# Variants of a Minibinder Against Fumarate Hydratase

The target was fumarate hydratase from the Terrabacteria group.

Target sequence: MSNQAPSSLDVGERVVFSGRILCGRDAVLPKVCQLFADGKLDQLDADFNGAAILHTAVSNAGIGPTSSNKLEIEESFESLCEAGVRVFLGKGAIKPETVSILGDHEAIFAVVPPVTALMGKGMRTRRCVAFPELGMEALYEIELEECPAIVAAAHGRSIF

Starting binder sequence: PSEEERKRYDKFSRNWYIAATEDMLEKAREAGNEKHAEVLKQILSLLKKMSDKGLRRVIKLFAIVYMMSNEDIPPEELEKLLRELLELMKRNPN

Computed backbone of the complex, before any changes:
């Protein structure tokens, strides 16, 4: 995010993302939500407060593929917002219920380009934060440089 | 935003549209959908020629089309969206 709080952005705005983001999708996010529900999220070496999550897997060759919004991902938004996440990045449509949840937490969903094309230039570092047994589906942290995105949901509204 | 920030953002936006269109084109070719591929080639050509202002005018519909291309919708519905995007781009070259 270029110096703006997520809540200051509106649907249809172009944004450029730089910084550390978490990466996880349908296999790992339910496990993260369970840790949060159990009061154990602080055992992870990652700060979820004000964080961004990109719905993708991470391998030695790079990032990808980005998941469309599946049930497991769709069900994770509320718990992750309660944990402090405010930016969700992906490529799929989201349900009206999820748009409302994001708005209630002053969080946004934004659409990113295909991560394989993007990450050839944008990814600086990569580390596994949790669930290494899941391989590329584990929870990762990466450093992303200048990732363009389009805000698709904010303030209880969506681009649709 | 400063003039320099706006120009940098516009450059990254164009690259984003191109990457997304190439992704959709690859998928259309893998599926053997020649109608989608034909429209996407025209979209890709226009993306390389349109002004930054033109691209800004089509940003919302482009995002919608890309997001819907990643959903399980009937191919005829996606074709309609692709053609609507193409027509909007043709009317907004500058």
């Amino acid at each position: 995010m270029s110096n703006q709080a997520p809540s200051s952005l509106d649907v249809g705005e172009r944004v450029v993302f730089s910084g550390r983001i978490l990466c996880g999708r349908d296999a790992v996010l339910p496990k993260v939500c369970q840790l949060f529900a159990d009061g154990k999220l602080d055992q992870l070496d990652a700060d979820f407060n004000g964080a961004a999550i990109l719905h993708t897997a991470v391998s030695n060759a790079g990032i990808g593929p980005t998941s469309s919004n599946k049930l497991e991902i769709e069900e994770s938004f509320e718990s992750l917002c309660e944990a402090g996440v405010r930016v969700f990045l992906g490529k799929g449509a989201i349900k009206p219920e999820t748009v409302s949840i994001l708005g209630d937490h002053e969080a946004i969903f934004a659409v990113v380009p295909p991560v394989t094309a993007l990450m050839g230039k944008g990814m600086r570092t990569r580390r596994c934060v949790a669930f290494p047994e899941l391989g590329m589906e584990a929870l990762y942290e990466i450093e992303l440089e200048e990732c363009p995105a389009i805000v698709a949901a904010a303030h209880g509204r969506s681009i649709f | 935003p400063s003039e320099e920030e706006r120009k940098r953002y516009d450059k990254f936006s164009r690259n984003w549209y191109i990457a997304a269109t190439e992704d959709m084109l690859e998928k259309a070719r893998e599926a053997g959908n020649e109608k989608h591929a034909e429209v996407l080639k025209q979209i890709l050509s226009l993306l390389k020629k349109m002004s930054d202002k033109g691209l800004r005018r089509v940003i919302k519909l482009f995002a919608i089309v890309y997001m819907m291309s990643n959903e399980d919708i009937p191919p005829e519905e996606l074709e309609k969206l692709l053609r609507e995007l193409l027509e909007l781009m043709k009317r907004n070259p500058n």

All structures and effects reported here were computed with a structural model and, although plausible, remain unverified by experiment.

## Helix 1 and the target's strands

The first candidate carried W16F in binder helix 1, where Trp16 lay against target Val111, Val112, Pro113, Pro148 and Ile150 and hydrogen-bonded to the Val112 backbone. Predicted binding was greatly reduced from the start. The binder could not be placed reliably, suggesting that this design depended on the indole's bulk or its hydrogen bond.

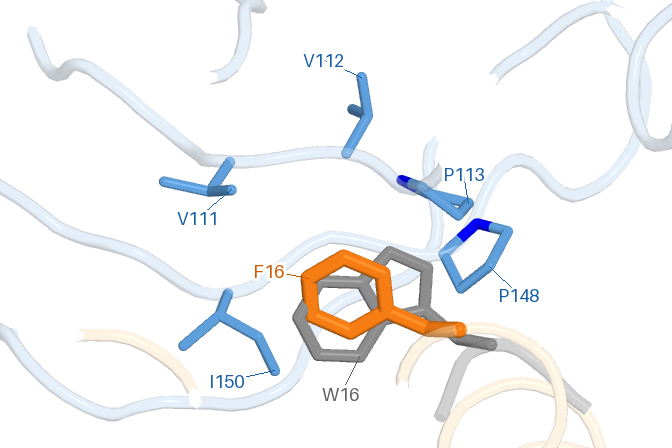
W16F beside target Val111, Pro113 and Ile150, with the old side chain gray, the new one orange and target residues blue. Each close-up shows one of several predicted models, with close polar atoms joined by dashes; a bond that most other predictions lack is treated as absent in the text.

W16Y replaced the same tryptophan with tyrosine. This candidate also ranked far lower. No dependable binding mode emerged, so a hydroxyl-bearing ring apparently could not stand in for the indole here.

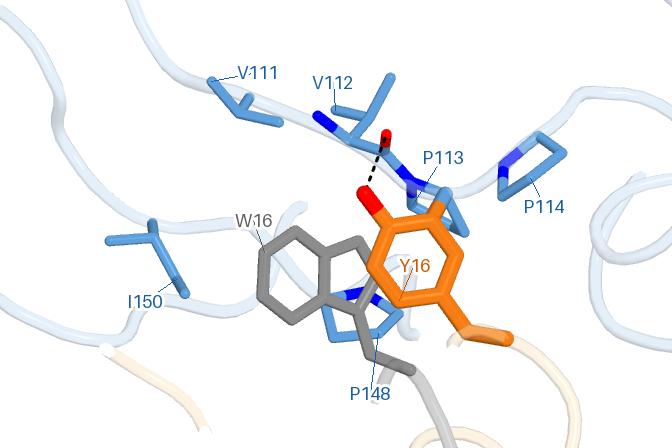
W16Y among target Val111, Pro113, Pro114 and Pro148.

W16A cut that side chain to a methyl group and was predicted to diminish binding sharply. The binder's placement was again uncertain, plausibly because so much nonpolar surface was gone. The starting design remained the current lead.

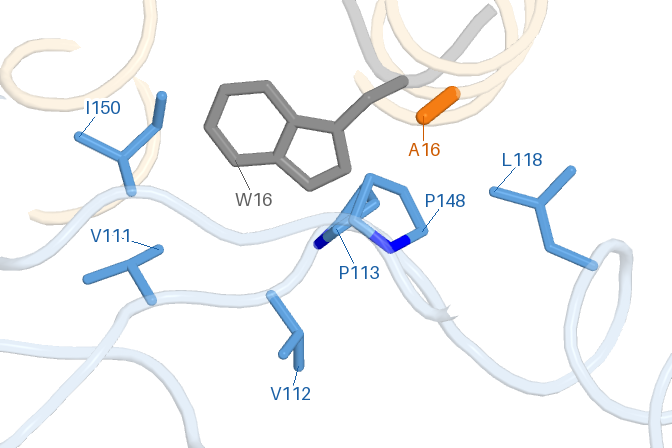
W16A with target Val111, Leu118, Pro148 and Ile150.

Two turns earlier in the helix, Y9I replaced a tyrosine that rested on target Arg14, Val15 and Val16. Predicted binding improved, and the candidate became the current lead. Ile9 touched only Arg14, so the contacts did not readily explain the gain, although a smaller side chain may have let the helix settle more comfortably.

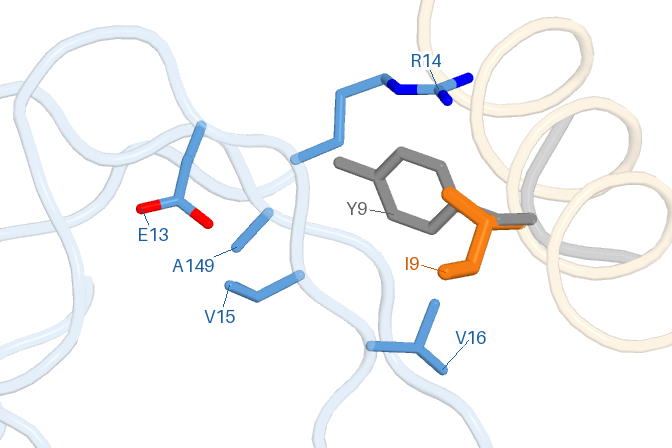
Y9I beside target Arg14, Val15 and Val16.

## The hydrophobic patch and neighbouring loops

In binder helix 3, Y66W enlarged a tyrosine that met target Val111 and Pro114. Predicted binding was essentially unchanged, and the swap was not kept. Trp66 preserved those contacts, reached target Lys91 and hydrogen-bonded to the Val112 backbone. Meanwhile, binder Trp16 lost the bond it made in the current lead to the target's Val111 backbone, perhaps offsetting the gain.

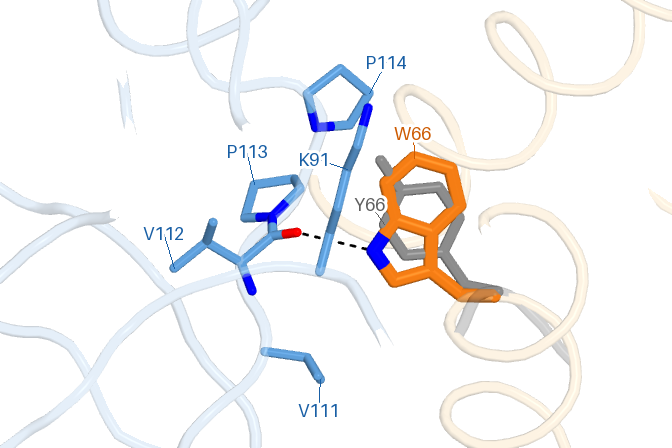
Y66W with target Lys91, Val111, Val112 and Pro114.

K60W exchanged a helix 3 lysine lying against target Gly12 and Ile159. The candidate ranked far below the current lead. Trp60 retained both neighbours, added target Val11 and bonded to the Ile159 backbone, which left the decline unexplained. Losing the charge or accommodating a rigid ring may have been costly.

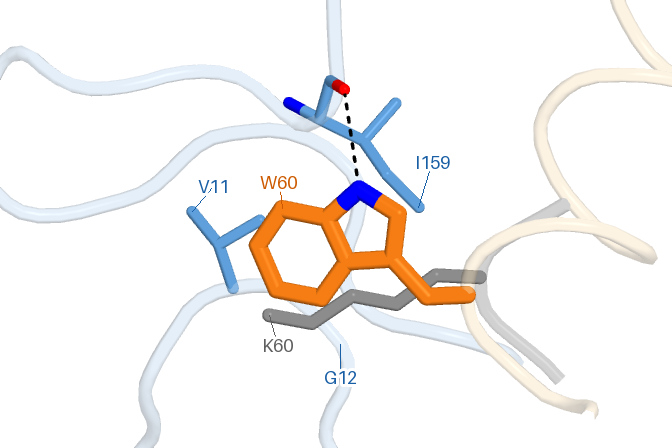
K60W near target Val11, Gly12 and Ile159.

W16F was then made in the Ile9 background, where binder Trp16 covered its original hydrophobic patch and bonded to the backbone of target Val111. The swap was predicted to boost binding and joined Y9I in the current lead. Phe16 gave up the hydrogen bond but kept every neighbour and added target Ala149. Since only position 9 distinguished this candidate from the first, Ile9 may have allowed a seating of the helix in which the smaller ring fitted well.

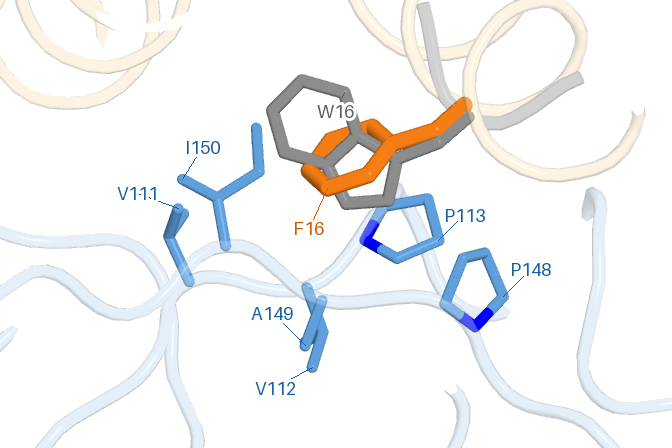
W16F among target Val111, Pro113, Pro148, Ala149 and Ile150.

K27I removed a helix 1 lysine whose positive charge sat near target Lys91. Predicted binding fell steeply, and Lys27 was retained. Ile27 made no lasting contact with the target. Relieving repulsion would ordinarily help, so the contacts did not account for this result.

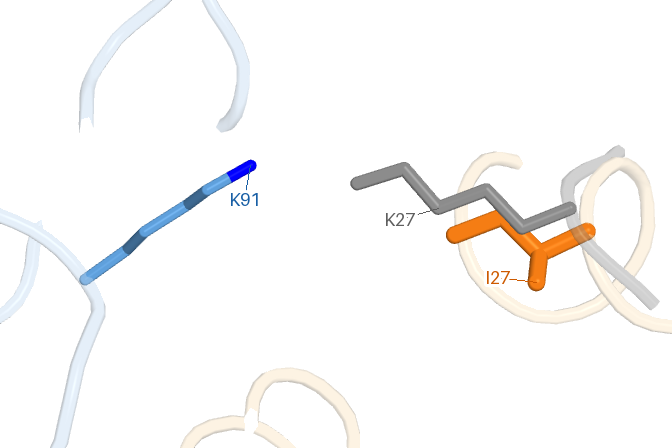
K27I and target Lys91.

F16N put a small amide in place of the ring covering target Val111 to Pro113 and Pro148 to Ile150. The candidate ranked far lower and was discarded. No reliable complex was obtained, probably because a short polar side chain suited this nonpolar surface poorly.

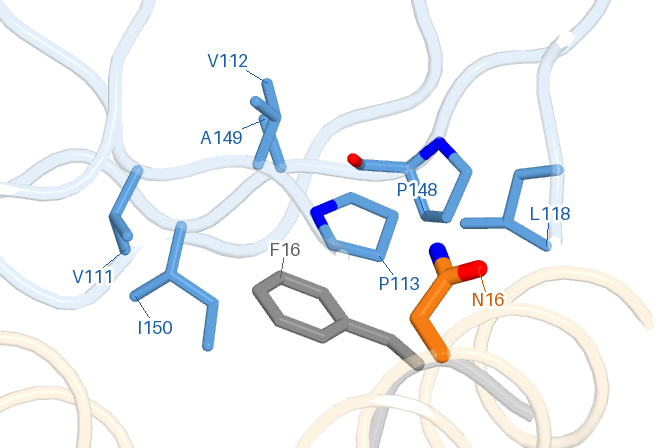
F16N, laid onto the earlier design's pose, with target Val111, Pro113, Pro148 and Ile150.

## Around target Arg14 and Lys91

D10N neutralized the helix 1 aspartate that formed a salt bridge with target Arg14. Predicted binding stayed about level, and Asp10 remained. Asn10 hydrogen-bonded to the same arginine, suggesting that a neutral polar partner was sufficient.

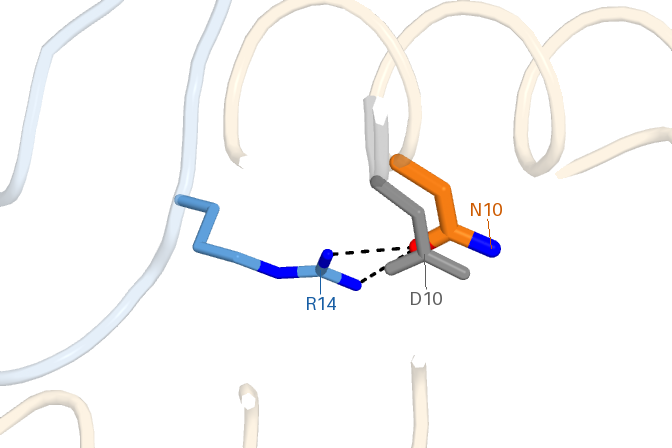
D10N beside target Arg14.

D23E lengthened a helix 1 aspartate that touched target Pro114. The candidate ranked alongside the current lead without replacing it. Glu23 kept that contact and formed a salt bridge with target Lys91, while binder Ala19 also met Pro114. The cost of desolvating and ordering flexible charged groups may have cancelled any benefit.

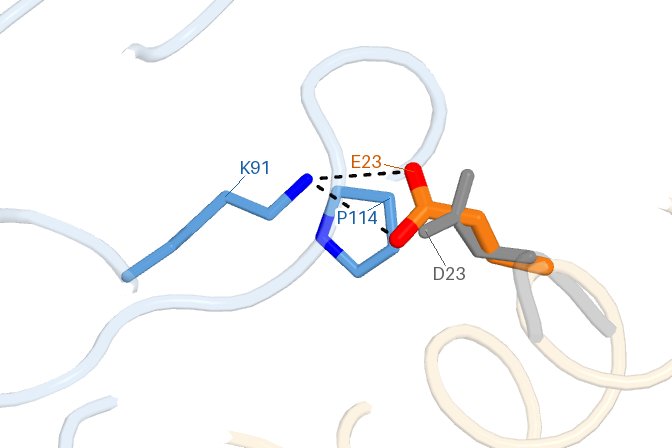
D23E with target Lys91 and Pro114.

In helix 3, I59T altered an isoleucine in contact with target Arg14 and Ile150. Predicted binding improved, and the swap was carried forward with Y9I and W16F. Thr59 touched the same residues, and binder Asn70 lost its hydrogen bond to the target's Lys91 backbone. These contacts offered no clear explanation, though a smaller, more polar residue may have fitted better beside the arginine.

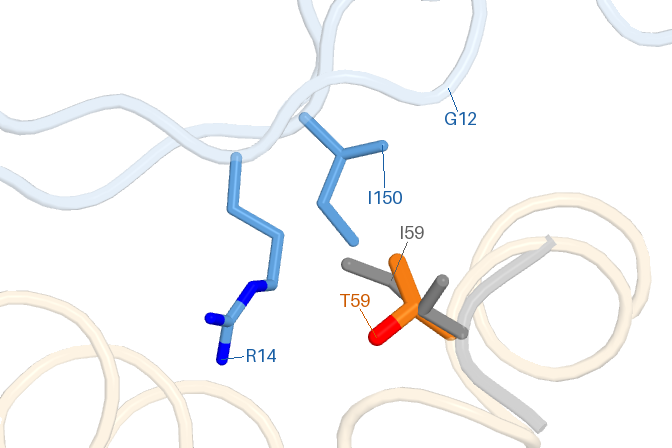
I59T near target Gly12, Arg14 and Ile150.

## Target Val16 and Glu146

R8G removed a helix 1 side chain that leaned on target Val16 and formed a salt bridge with Glu146. Predicted binding was little changed, and Arg8 stayed in the current lead. Gly8 had no persistent partner, while binder Lys60 gained contact with target Gly12. The salt bridge either contributed little or was compensated for.

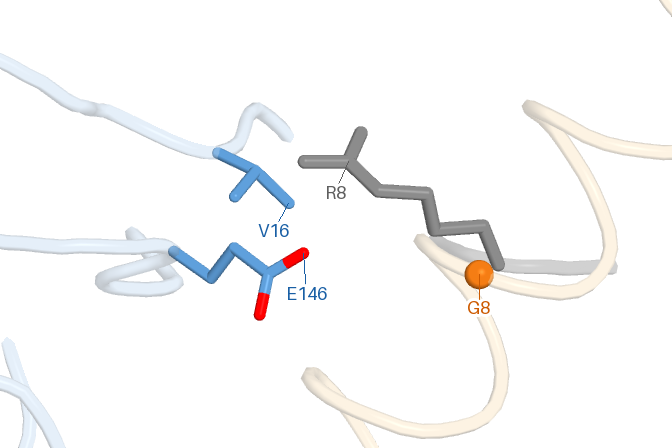
R8G with target Val16 and Glu146.

One turn along, F12L replaced a ring lying on target Val16, Glu146 and Pro148. The candidate ranked about the same and was not adopted. Leu12 reached the same residues, implying that hydrophobic contact there did not require an aromatic ring.

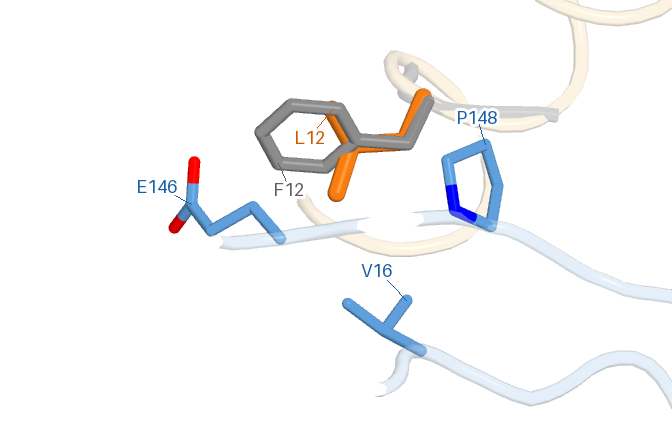
F12L among target Val16, Glu146 and Pro148.

## The flanks of the hydrophobic patch

I64R introduced a charge where a helix 3 isoleucine met target Ile159 and Phe160. Predicted binding was effectively unchanged, so Ile64 was kept. Arg64 held both contacts, probably through its aliphatic stem, and hydrogen-bonded to the Ile159 backbone. Binder Ile9 and Lys60 also picked up target Val16 and Gly12, respectively, without evident benefit.

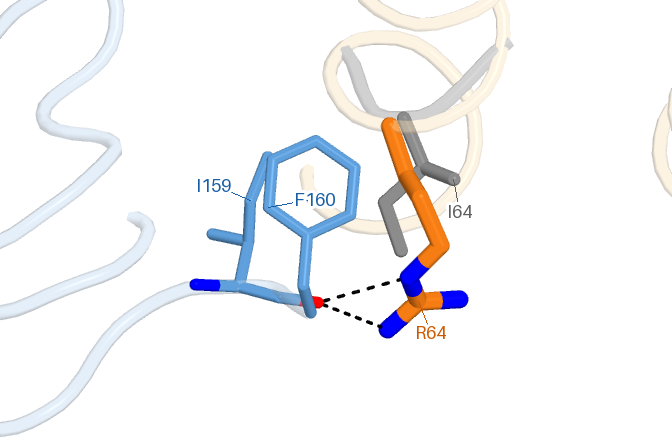
I64R beside target Ile159 and Phe160.

T59R exchanged the binder threonine next to target Arg14 and Ile150. The ranking hardly moved, and Thr59 stayed. Arg59 lost Ile150 but still touched Arg14 and bonded to the backbone of target Gly12, which binder Lys60 also contacted. That so long a residue matched threonine suggested that polarity, more than small size, underlay the earlier gain.

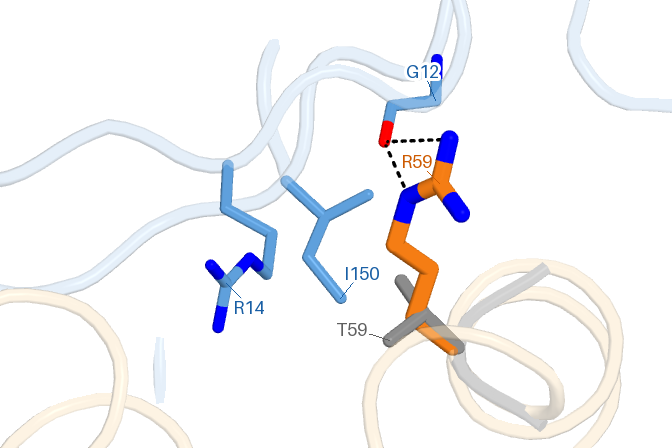
T59R with target Gly12, Arg14 and Ile150.

I9V shortened the binder isoleucine resting on target Arg14. Predicted binding was similar, and the current lead stood. Val9 touched both Arg14 and Val16 of the target, consistent with either compact, branched side chain suiting this site.

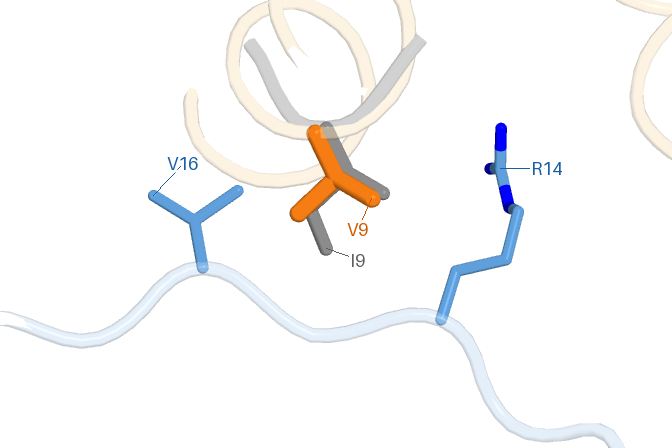
I9V beside target Arg14 and Val16.

Y66L replaced the binder tyrosine lying against target Val111 and Pro114. The candidate ranked roughly level with the current lead and was not retained. Leu66 touched only Val111, so neither the ring nor its contact with Pro114 appeared essential.

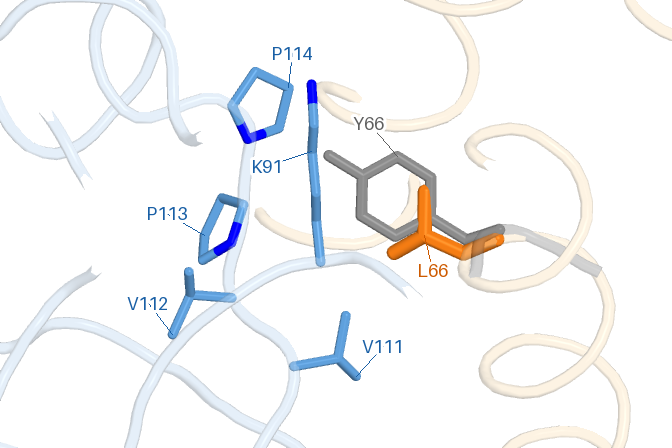
Y66L with target Lys91, Val111 and Pro114.

## The interface as a whole

The best design combined Y9I, W16F and I59T. It ranked far higher than the start, and its interface was predicted with confidence.

Final binder sequence: PSEEERKRIDKFSRNFYIAATEDMLEKAREAGNEKHAEVLKQILSLLKKMSDKGLRRVTKLFAIVYMMSNEDIPPEELEKLLRELLELMKRNPN

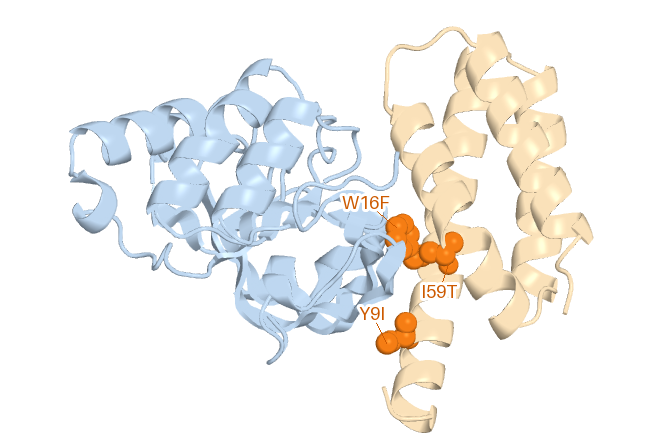
The final complex, with the target pale blue, the binder pale orange and side chains that differ from the start as orange spheres.

The predictions favored a binder anchored by a large hydrophobic ring at position 16, over target Val111 to Pro113 and Pro148 to Ile150. Phenylalanine ranked highest when paired with Ile9, for which valine could substitute, whereas with Tyr9 only tryptophan held up among the residues tried. At position 59, beside target Arg14, polar threonine was preferred to isoleucine, and arginine did about as well. Binder Ala63, Ile64, Met67 and Met68 extended the modelled nonpolar contact across target Phe109, Val111, Ile150, Ala152, Ile159 and Phe160, although only position 64 among them was varied.

Elsewhere the predictions were permissive, accepting binder Gly8, Asn10, Leu12, Glu23, Arg64 and either Leu66 or Trp66 as individual swaps. They disfavored a small or polar residue at position 16, tryptophan in place of Lys60 and isoleucine in place of Lys27. An added hydrogen bond or salt bridge was not by itself enough to improve predicted binding.